Fitting a minibinder to an HTH myb-type domain

A tyrosine sits in a helix near the start of our target, an HTH myb-type domain-containing protein from Sphingomonadales. The binder has 66 residues and two helices joined by a loop. All structures and binding effects here, however plausible, are computed rather than measured.

Target sequence: MNTETAPKEAVRKARKYCVAQKARDDRLLRCLRILEAAADEGKECPTNAYLADMLGYAAPNMASGVVSLLETMGFIKVQRGRRNRVVTIVKTGSRTAGTVTSRKPGDWTEDQDAILMDGLAEGVGFTEIGRIVHKSKHACISRFNKLAAEMGEQAI

Starting binder: SDREEVERIYRGMKRRFKKMEKRVEKLKKQLKKSDDSMVIALELALVLQSLAGVKEIIEDLRKALE

Computed backbone of the complex, before any changes:
């Protein structure tokens, strides 16, 4: 069993923080550059599998997290369709190629889905999430179950 | 010797903090020259978040030297 003294623990934390933070920052910056280039050239939004490869991730879902964080920070907007997505670079308005259909009233938008999943990750309950996205608690639970099942079927 | 190592790391982290402050000022100037660069704005936001984290680590190291 490893037992650390307080000075040794402080040094280890300092080293771990600097390495982990730089790796995270580098991935965010690189992902934004890739998305901006695709948007500027009018190309289709890169898949999560492609982004994971370019960012050095083993799994596409980790790239999805980087895209979501860029969106949460306000640098991009993401319109998610059933089988594709369109990314808009907020500052320039440039967009990746393709279109997504508007959802019917009562359907969940990509923004509502992101609020649901991010809120649950932060420990926010379904009732409060429902207040934010204007859906019942039961609708939120049902949507979560559907999204969890779909994540197992798609890499985007 | 353990104390000497902590002091060395402490001083190194303080130097890193000062470099990051200079980087913030450089990025602010670059952002003014390139209004439309989202990458510069993202880097600035990330460095500012990292400054807060580094300051916490400096305080932890300072307490370890007491």
């Amino acid at each position: 069993m490893n037992t650390e003294t307080a000075p040794k623990e402080a040094v280890r934390k300092a080293r771990k923080y600097c390495v982990a933070q730089k790796a995270r920052d580098d991935r965010l910056l690189r992902c934004l550059r890739i998305l901006e280039a695709a948007a500027d050239e009018g190309k289709e939004c890169p898949t999560n599998a492609y982004l994971a490869d370019m960012l050095g991730y083993a799994a596409p879902n980790m790239a999805s997290g980087v895209v979501s964080l860029l969106e949460t920070m306000g640098f991009i907007k993401v319109q998610r369709g059933r089988r594709n997505r369109v990314v808009t670079i907020v500052k320039t308005g440039s967009r990746t190629a393709g279109t997504v259909t508007s959802r019917k009233p009562g359907d969940w938008t990509e923004d509502q889905d992101a609020i649901l999943m991010d809120g649950l990750a932060e420990g926010v309950g379904f009732t409060e999430i429902g207040r934010i996205v204007h859906k019942s608690k039961h609708a939120c639970i049902s949507r979560f179950n559907k999204l969890a099942a779909e994540m197992g079927e798609q890499a985007i | 010797s353990d104390r000497e190592e902590v002091e060395r790391i402490y001083r190194g982290m303080k130097r890193r903090f000062k470099k990051m402050e200079k980087r913030v000022e450089k990025l602010k100037k670059q952002l003014k020259k390139s209004d439309d660069s989202m990458v510069i704005a993202l880097e600035l936001a990330l460095v500012l978040q990292s400054l807060a984290g580094v300051k916490e680590i400096i305080e932890d190291l300072r307490k370890a030297l007491e």

Each round alters the working design, the best binder so far. At the outset, it cannot be placed on the target with confidence.

Gly53Pro + Val54Ala changes the binder's second helix, where neither old residue has reliable contacts. How does the variant compare in predicted affinity? It matches the starting design closely. Its placement remains uncertain, so there is no interface to interpret, and neither substitution is kept.

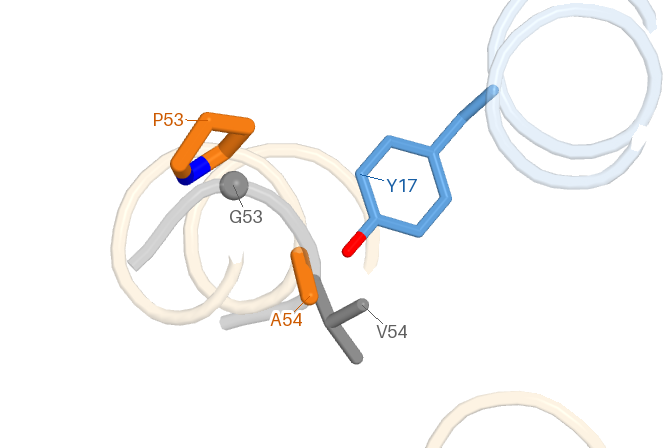
Gly53Pro + Val54Ala near target Tyr17, with old side chains gray, new ones orange and target residues blue. In every panel, a dashed line is a polar contact in that particular model; only those that persist from model to model count as bonds in the text.

Val39Ile + Ser50Asn alters two more second-helix residues without known partners. Does the binder become less sticky? No, it is predicted to become far stickier. Ile39 rests against target Leu32 and Arg33, while Asn50 hydrogen-bonds to target Gln21 and Asp25. A greasy contact and a polar one, about three turns apart, may together settle the helix in place. This becomes the working design.

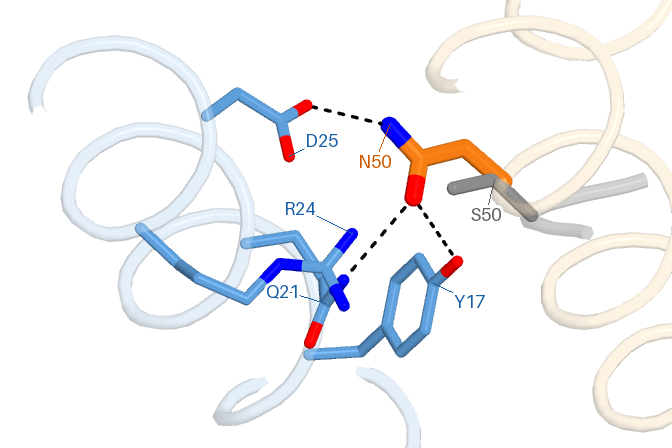
Ser50Asn with target Tyr17, Gln21, Arg24 and Asp25.

In Asp2Thr + Asn50Ser + Ile57Lys, the old Asp2 has no lasting contact, Asn50 bonds to target Gln21 and Asp25, and Ile57 lies against target Ala14 and Tyr17. Is this an improvement? No, predicted binding is neither better nor worse. Thr2 grazes target Pro7 and Lys8, Ser50 keeps only the Gln21 bond, and Lys57 covers the same residues as isoleucine, probably with its hydrocarbon stem. None is kept.

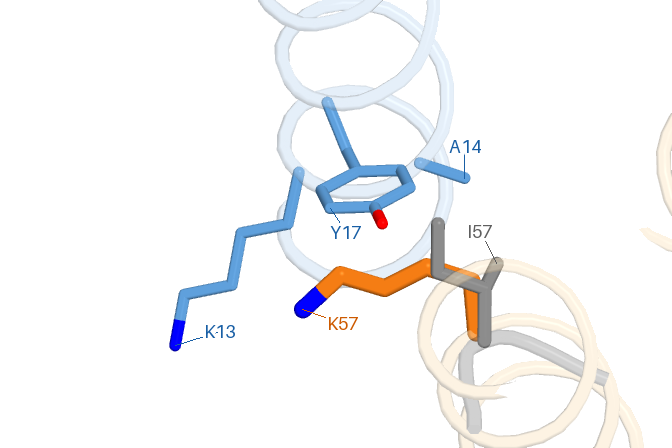
Ile57Lys with target Lys13, Ala14 and Tyr17.

Leu31Met replaces a first-helix residue that just brushes target Lys91. What happens to complex formation? It is predicted to be essentially unaffected. Met31 finds no steady partner, binder Ser37 gains a hydrogen bond to target Lys91, and binder Leu46 loses contact with target Leu29. Position 31 seems peripheral, and leucine stays.

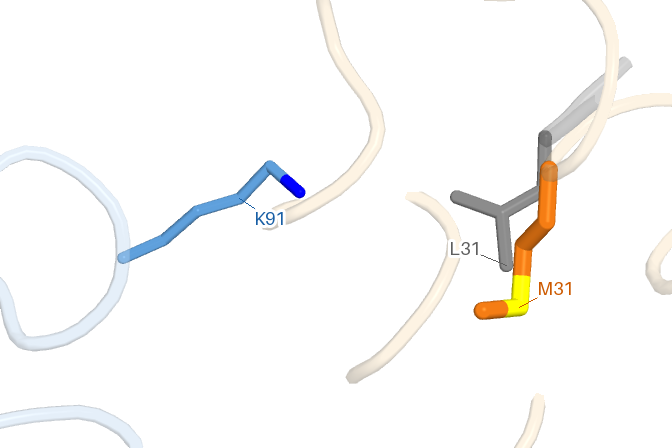
Leu31Met beside target Lys91.

Arg16Met + Ser37Asp + Asp60Glu removes an arginine lying against target Cys18, a loop serine skimming target Lys91, and an aspartate salt-bridged to target Lys13. Could this cost some grip? No, the modelled grip stays about as before. Met16 and Glu60 only graze the old partners and Asp37 has none, but binder Asp35 gains a backbone hydrogen bond with target Lys91. The weakened contacts may be minor or compensated. The working design stands.

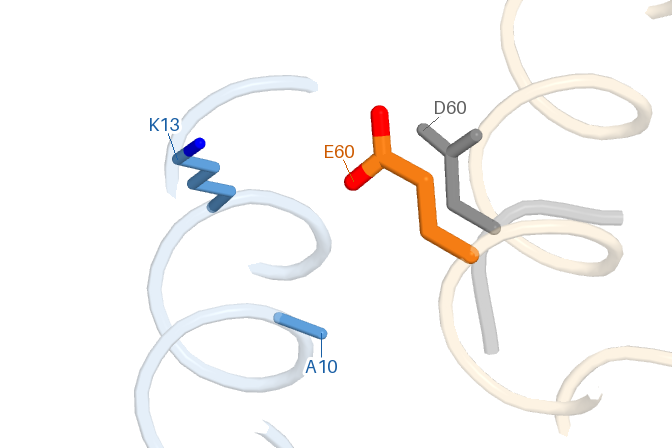
Asp60Glu with target Ala10 and Lys13.

Ile39Val shortens the side chain resting on target Leu32 and Arg33. Is affinity expected to increase? No, a decrease is expected. Valine reaches the same residues, but with one carbon fewer it probably fills the space less well. This isolates a contribution from Ile39, which stays.

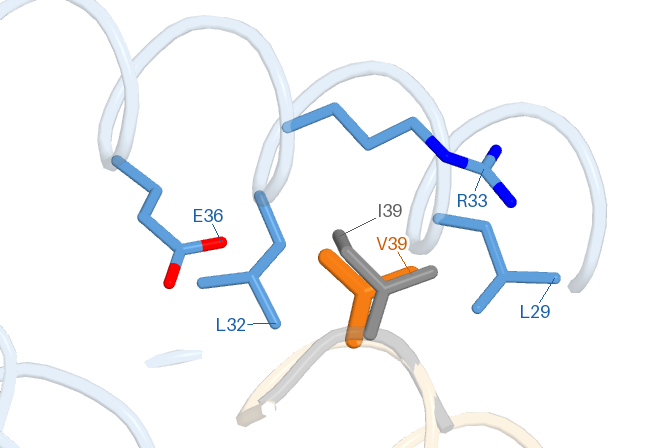
Ile39Val with target Leu29, Leu32, Arg33 and Glu36.

Ile9Thr changes a first-helix residue pressed against target Val11. How does predicted affinity compare? The variant outperforms the working design and replaces it. Thr9 only brushes target Val11, Ala14 and Arg15, but binder Asp2 and Glu5 now meet target Lys8 and Val11, respectively, while binder Ala64 leaves target Pro7. The smaller side chain may let the first helix settle more comfortably.

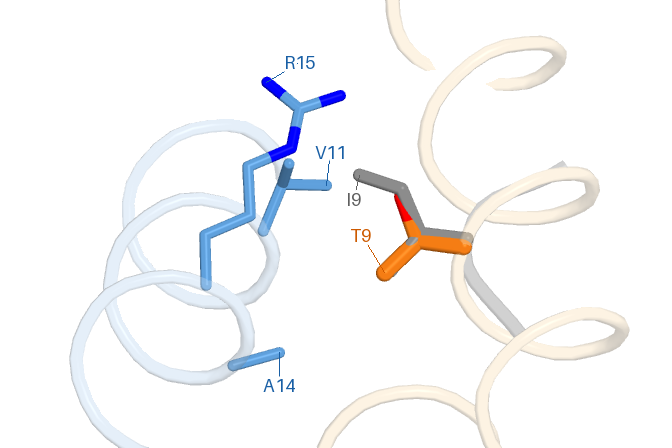
Ile9Thr with target Val11, Ala14 and Arg15.

Gln49Met + Gly53Ala replaces a glutamine hydrogen-bonded to target Arg24 and a glycine in faint contact with target Tyr17. Does the binder become less sticky? Yes, less sticky in the prediction. Met49 lies against target Met73 and Ala53 against Tyr17, but the hydrogen bond is gone and binder Leu42 loses target Leu28. Either the missing polar partner or crowding at the tyrosine could be responsible. Both substitutions are dropped.

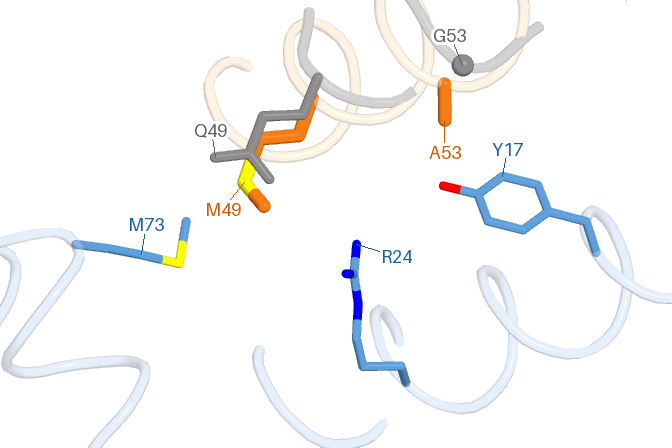
Gln49Met + Gly53Ala with target Tyr17, Arg24 and Met73.

In Glu43Ala + Ala45Lys, the old glutamate skims target Leu29 and the old alanine skims target Met73 and Phe75. Does binding improve? No, it is computed to be about level. Ala43 still grazes Leu29, while Lys45 lies along Met73 and Phe75 and hydrogen-bonds to the Met73 backbone. Binder Met13 also gains contact with target Ala14, and binder Asn50 with target Tyr17 and Gln21. The extra contacts do not explain the tie, and the pair is set aside.

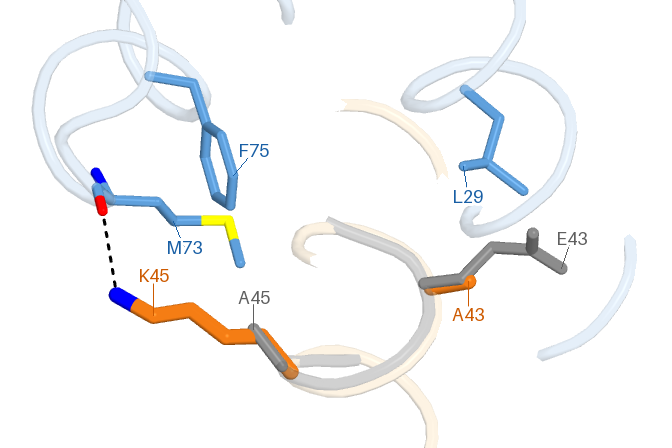
Glu43Ala + Ala45Lys with target Leu29, Met73 and Phe75.

Asp35Pro + Val54Thr changes a loop residue without a steady partner and a valine at the fringe of target Tyr17. How does complex formation respond? It is predicted to be favoured. Position 35 now makes a backbone hydrogen bond with target Lys91, while Thr54 remains at the tyrosine's edge. Proline may stiffen the loop in a useful shape, although its effect cannot be separated from the threonine's. Both are carried forward.

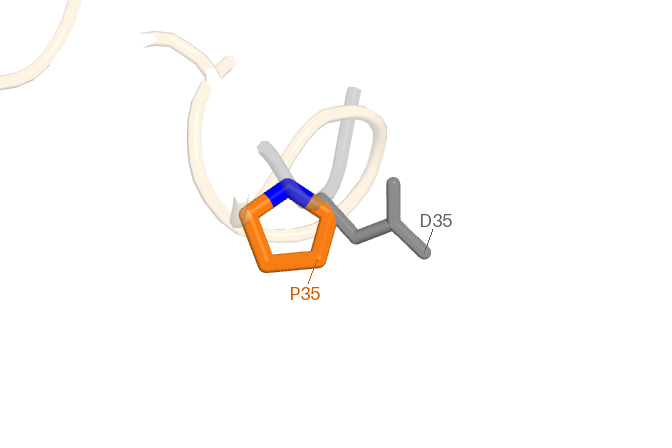
Asp35Pro, with no target residue close enough to be drawn.

Arg16Met + Leu46Val alters the arginine against target Cys18 and a leucine spanning target Asp25 and Leu29. Could the grip suffer? Yes, the modelled grip loosens greatly. Met16 still meets Cys18, but Val46 reaches only Asp25. Since Arg16Met was tolerated in an earlier combination, suspicion falls on valine, which is shorter than leucine and less suited to a helix. Neither is kept.

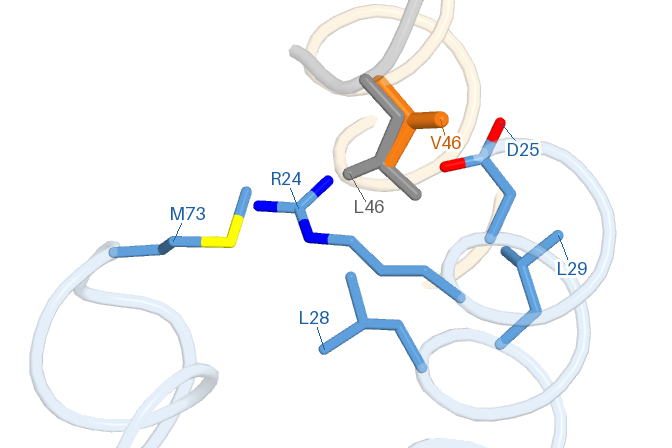
Leu46Val with target Arg24, Asp25, Leu28, Leu29 and Met73.

In Val6Ala + Asp36Asn + Met38Thr, the old Val6 contacts target Pro7 and Val11, Asp36 grazes target Lys91 and Thr92, and Met38 rests on target Phe75, Ile89 and Lys91. Should affinity rise? Yes, an increase is expected. Ala6 keeps Pro7, Asn36 stays marginal, and Thr38 trades Lys91 for target Leu32. Binder Ala41 now meets target Lys91, binder Ala64 meets target Ala6, and binder Asp60 forms its salt bridge with target Lys13. Smaller side chains may allow a closer approach, though no one substitution can be credited. All three enter the working design.

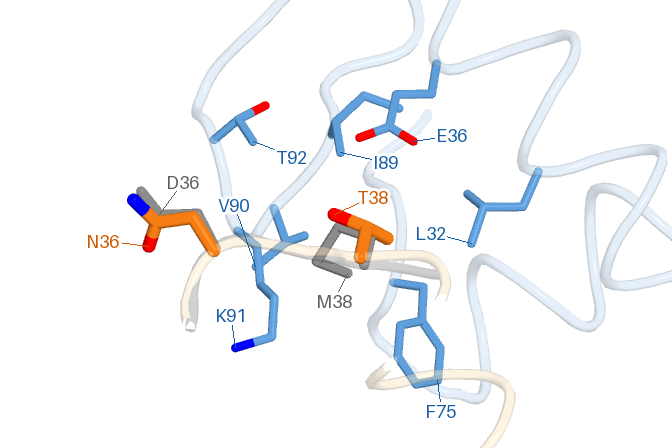
Asp36Asn + Met38Thr with target Leu32, Phe75, Ile89, Lys91, Thr92 and their neighbours.

Arg16Trp + Asn36Gln + Asn50Arg replaces residues lying against target Cys18, brushing target Lys91 and Thr92, and hydrogen-bonding with target Tyr17, Gln21 and Asp25, respectively. How does predicted affinity compare? It closely matches the working design, which stays. Trp16 has no steady contact, Gln36 remains marginal, and Arg50 forms a salt bridge with Asp25. That charge pair may make up for the lost hydrogen bonds.

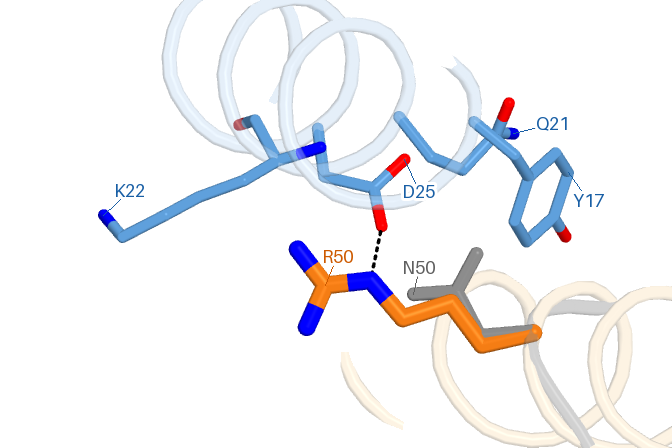
Asn50Arg with target Tyr17, Gln21, Lys22 and Asp25.

Ala52Val + Asp60Glu changes an alanine without a target partner and the aspartate paired with target Lys13. Is the binder less sticky? No, it is predicted to be about equally sticky. Val52 also lacks a partner, and Glu60 merely brushes target Ala10 and Lys13. The salt bridge again seems dispensable, and the pair is not adopted.

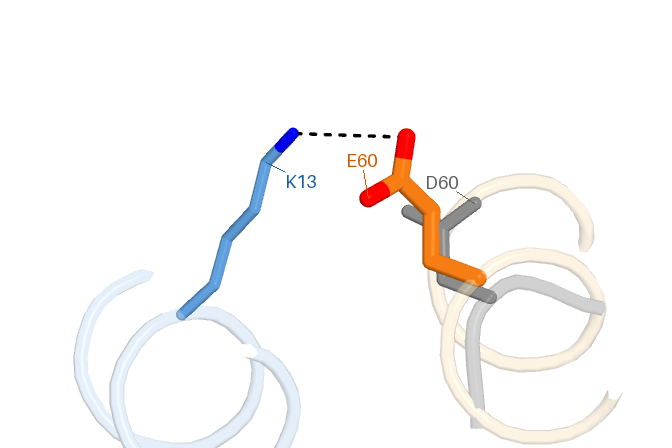
Asp60Glu beside target Lys13.

Glu5Ile replaces a first-helix residue that lies against target Val11 and forms a salt bridge with target Arg15. Is this an improvement? No, computed binding is much the same. Ile5 keeps the Val11 contact, but the Arg15 bridge disappears, as does the one between binder Asp60 and target Lys13. Such charge pairs may add little when water competes for them. Glu5 stays.

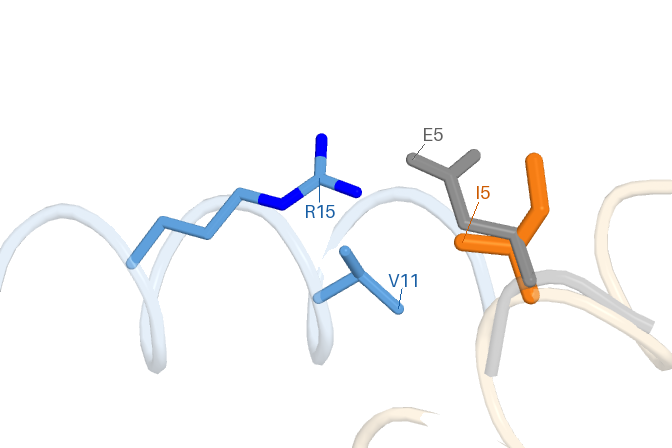
Glu5Ile with target Val11 and Arg15.

Ala6Asp + Glu43Leu changes residues resting on target Pro7 and Leu29, respectively. What is the effect on complex formation? It is predicted to be disfavoured. Asp6 meets target Pro7 and Val11, and Leu43 keeps Leu29. Meanwhile, binder Asp2 loses a hydrogen bond to target Thr5, binder Glu5 leaves Val11, and binder Asn50 loses its backbone bond with target Tyr17. A charge against a nonpolar patch may unsettle the fit, but the leucine could also contribute. Both are dropped.

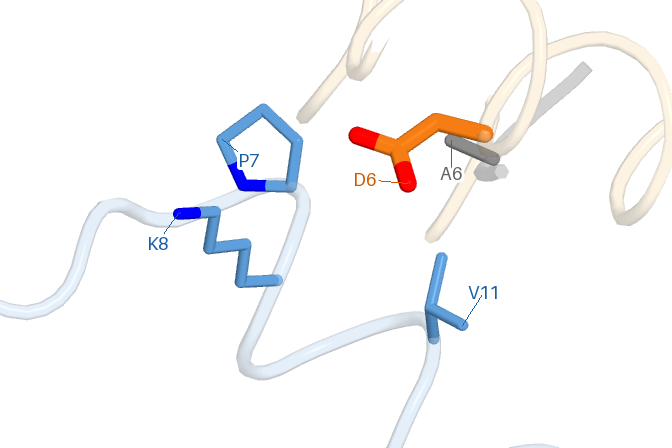
Ala6Asp with target Pro7, Lys8 and Val11.

The best design overall carries Val6Ala + Ile9Thr + Asp35Pro + Asp36Asn + Met38Thr + Val39Ile + Ser50Asn + Val54Thr. It is predicted to bind far better than the start, with a confidently modelled interface.

Final binder: SDREEAERTYRGMKRRFKKMEKRVEKLKKQLKKSPNSTIIALELALVLQNLAGTKEIIEDLRKALE

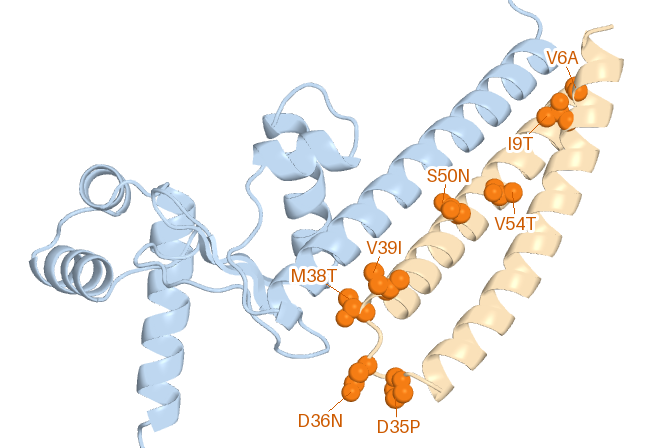
The final complex, with the target pale blue, the binder pale orange and side chains that differ from the start as orange spheres.

What does this target want? The predictions favor a second helix with well-fitted hydrophobic side chains: Ile39 against target Leu32 and Arg33, and Leu46 against target Asp25 and Leu29. Between them, binder Leu42, never varied, covers target Leu28, Leu29, Leu32, Leu70, Met73 and Phe75. Further along, the models favor polar partners, with Gln49 facing target Arg24 and Asn50 facing target Tyr17, Gln21 and Asp25, although serine and arginine at 50 are tolerated in combinations.

Around this core, the predictions favor compact binder residues: Thr9 near target Val11 and, on evidence from combined substitutions, Ala6, Thr38 and a loop proline at 35. The salt bridges from binder positions 5 and 60 appear optional. The models argue against valine at 39 and probably at 46, and against the pairs Gln49Met + Gly53Ala and Ala6Asp + Glu43Leu.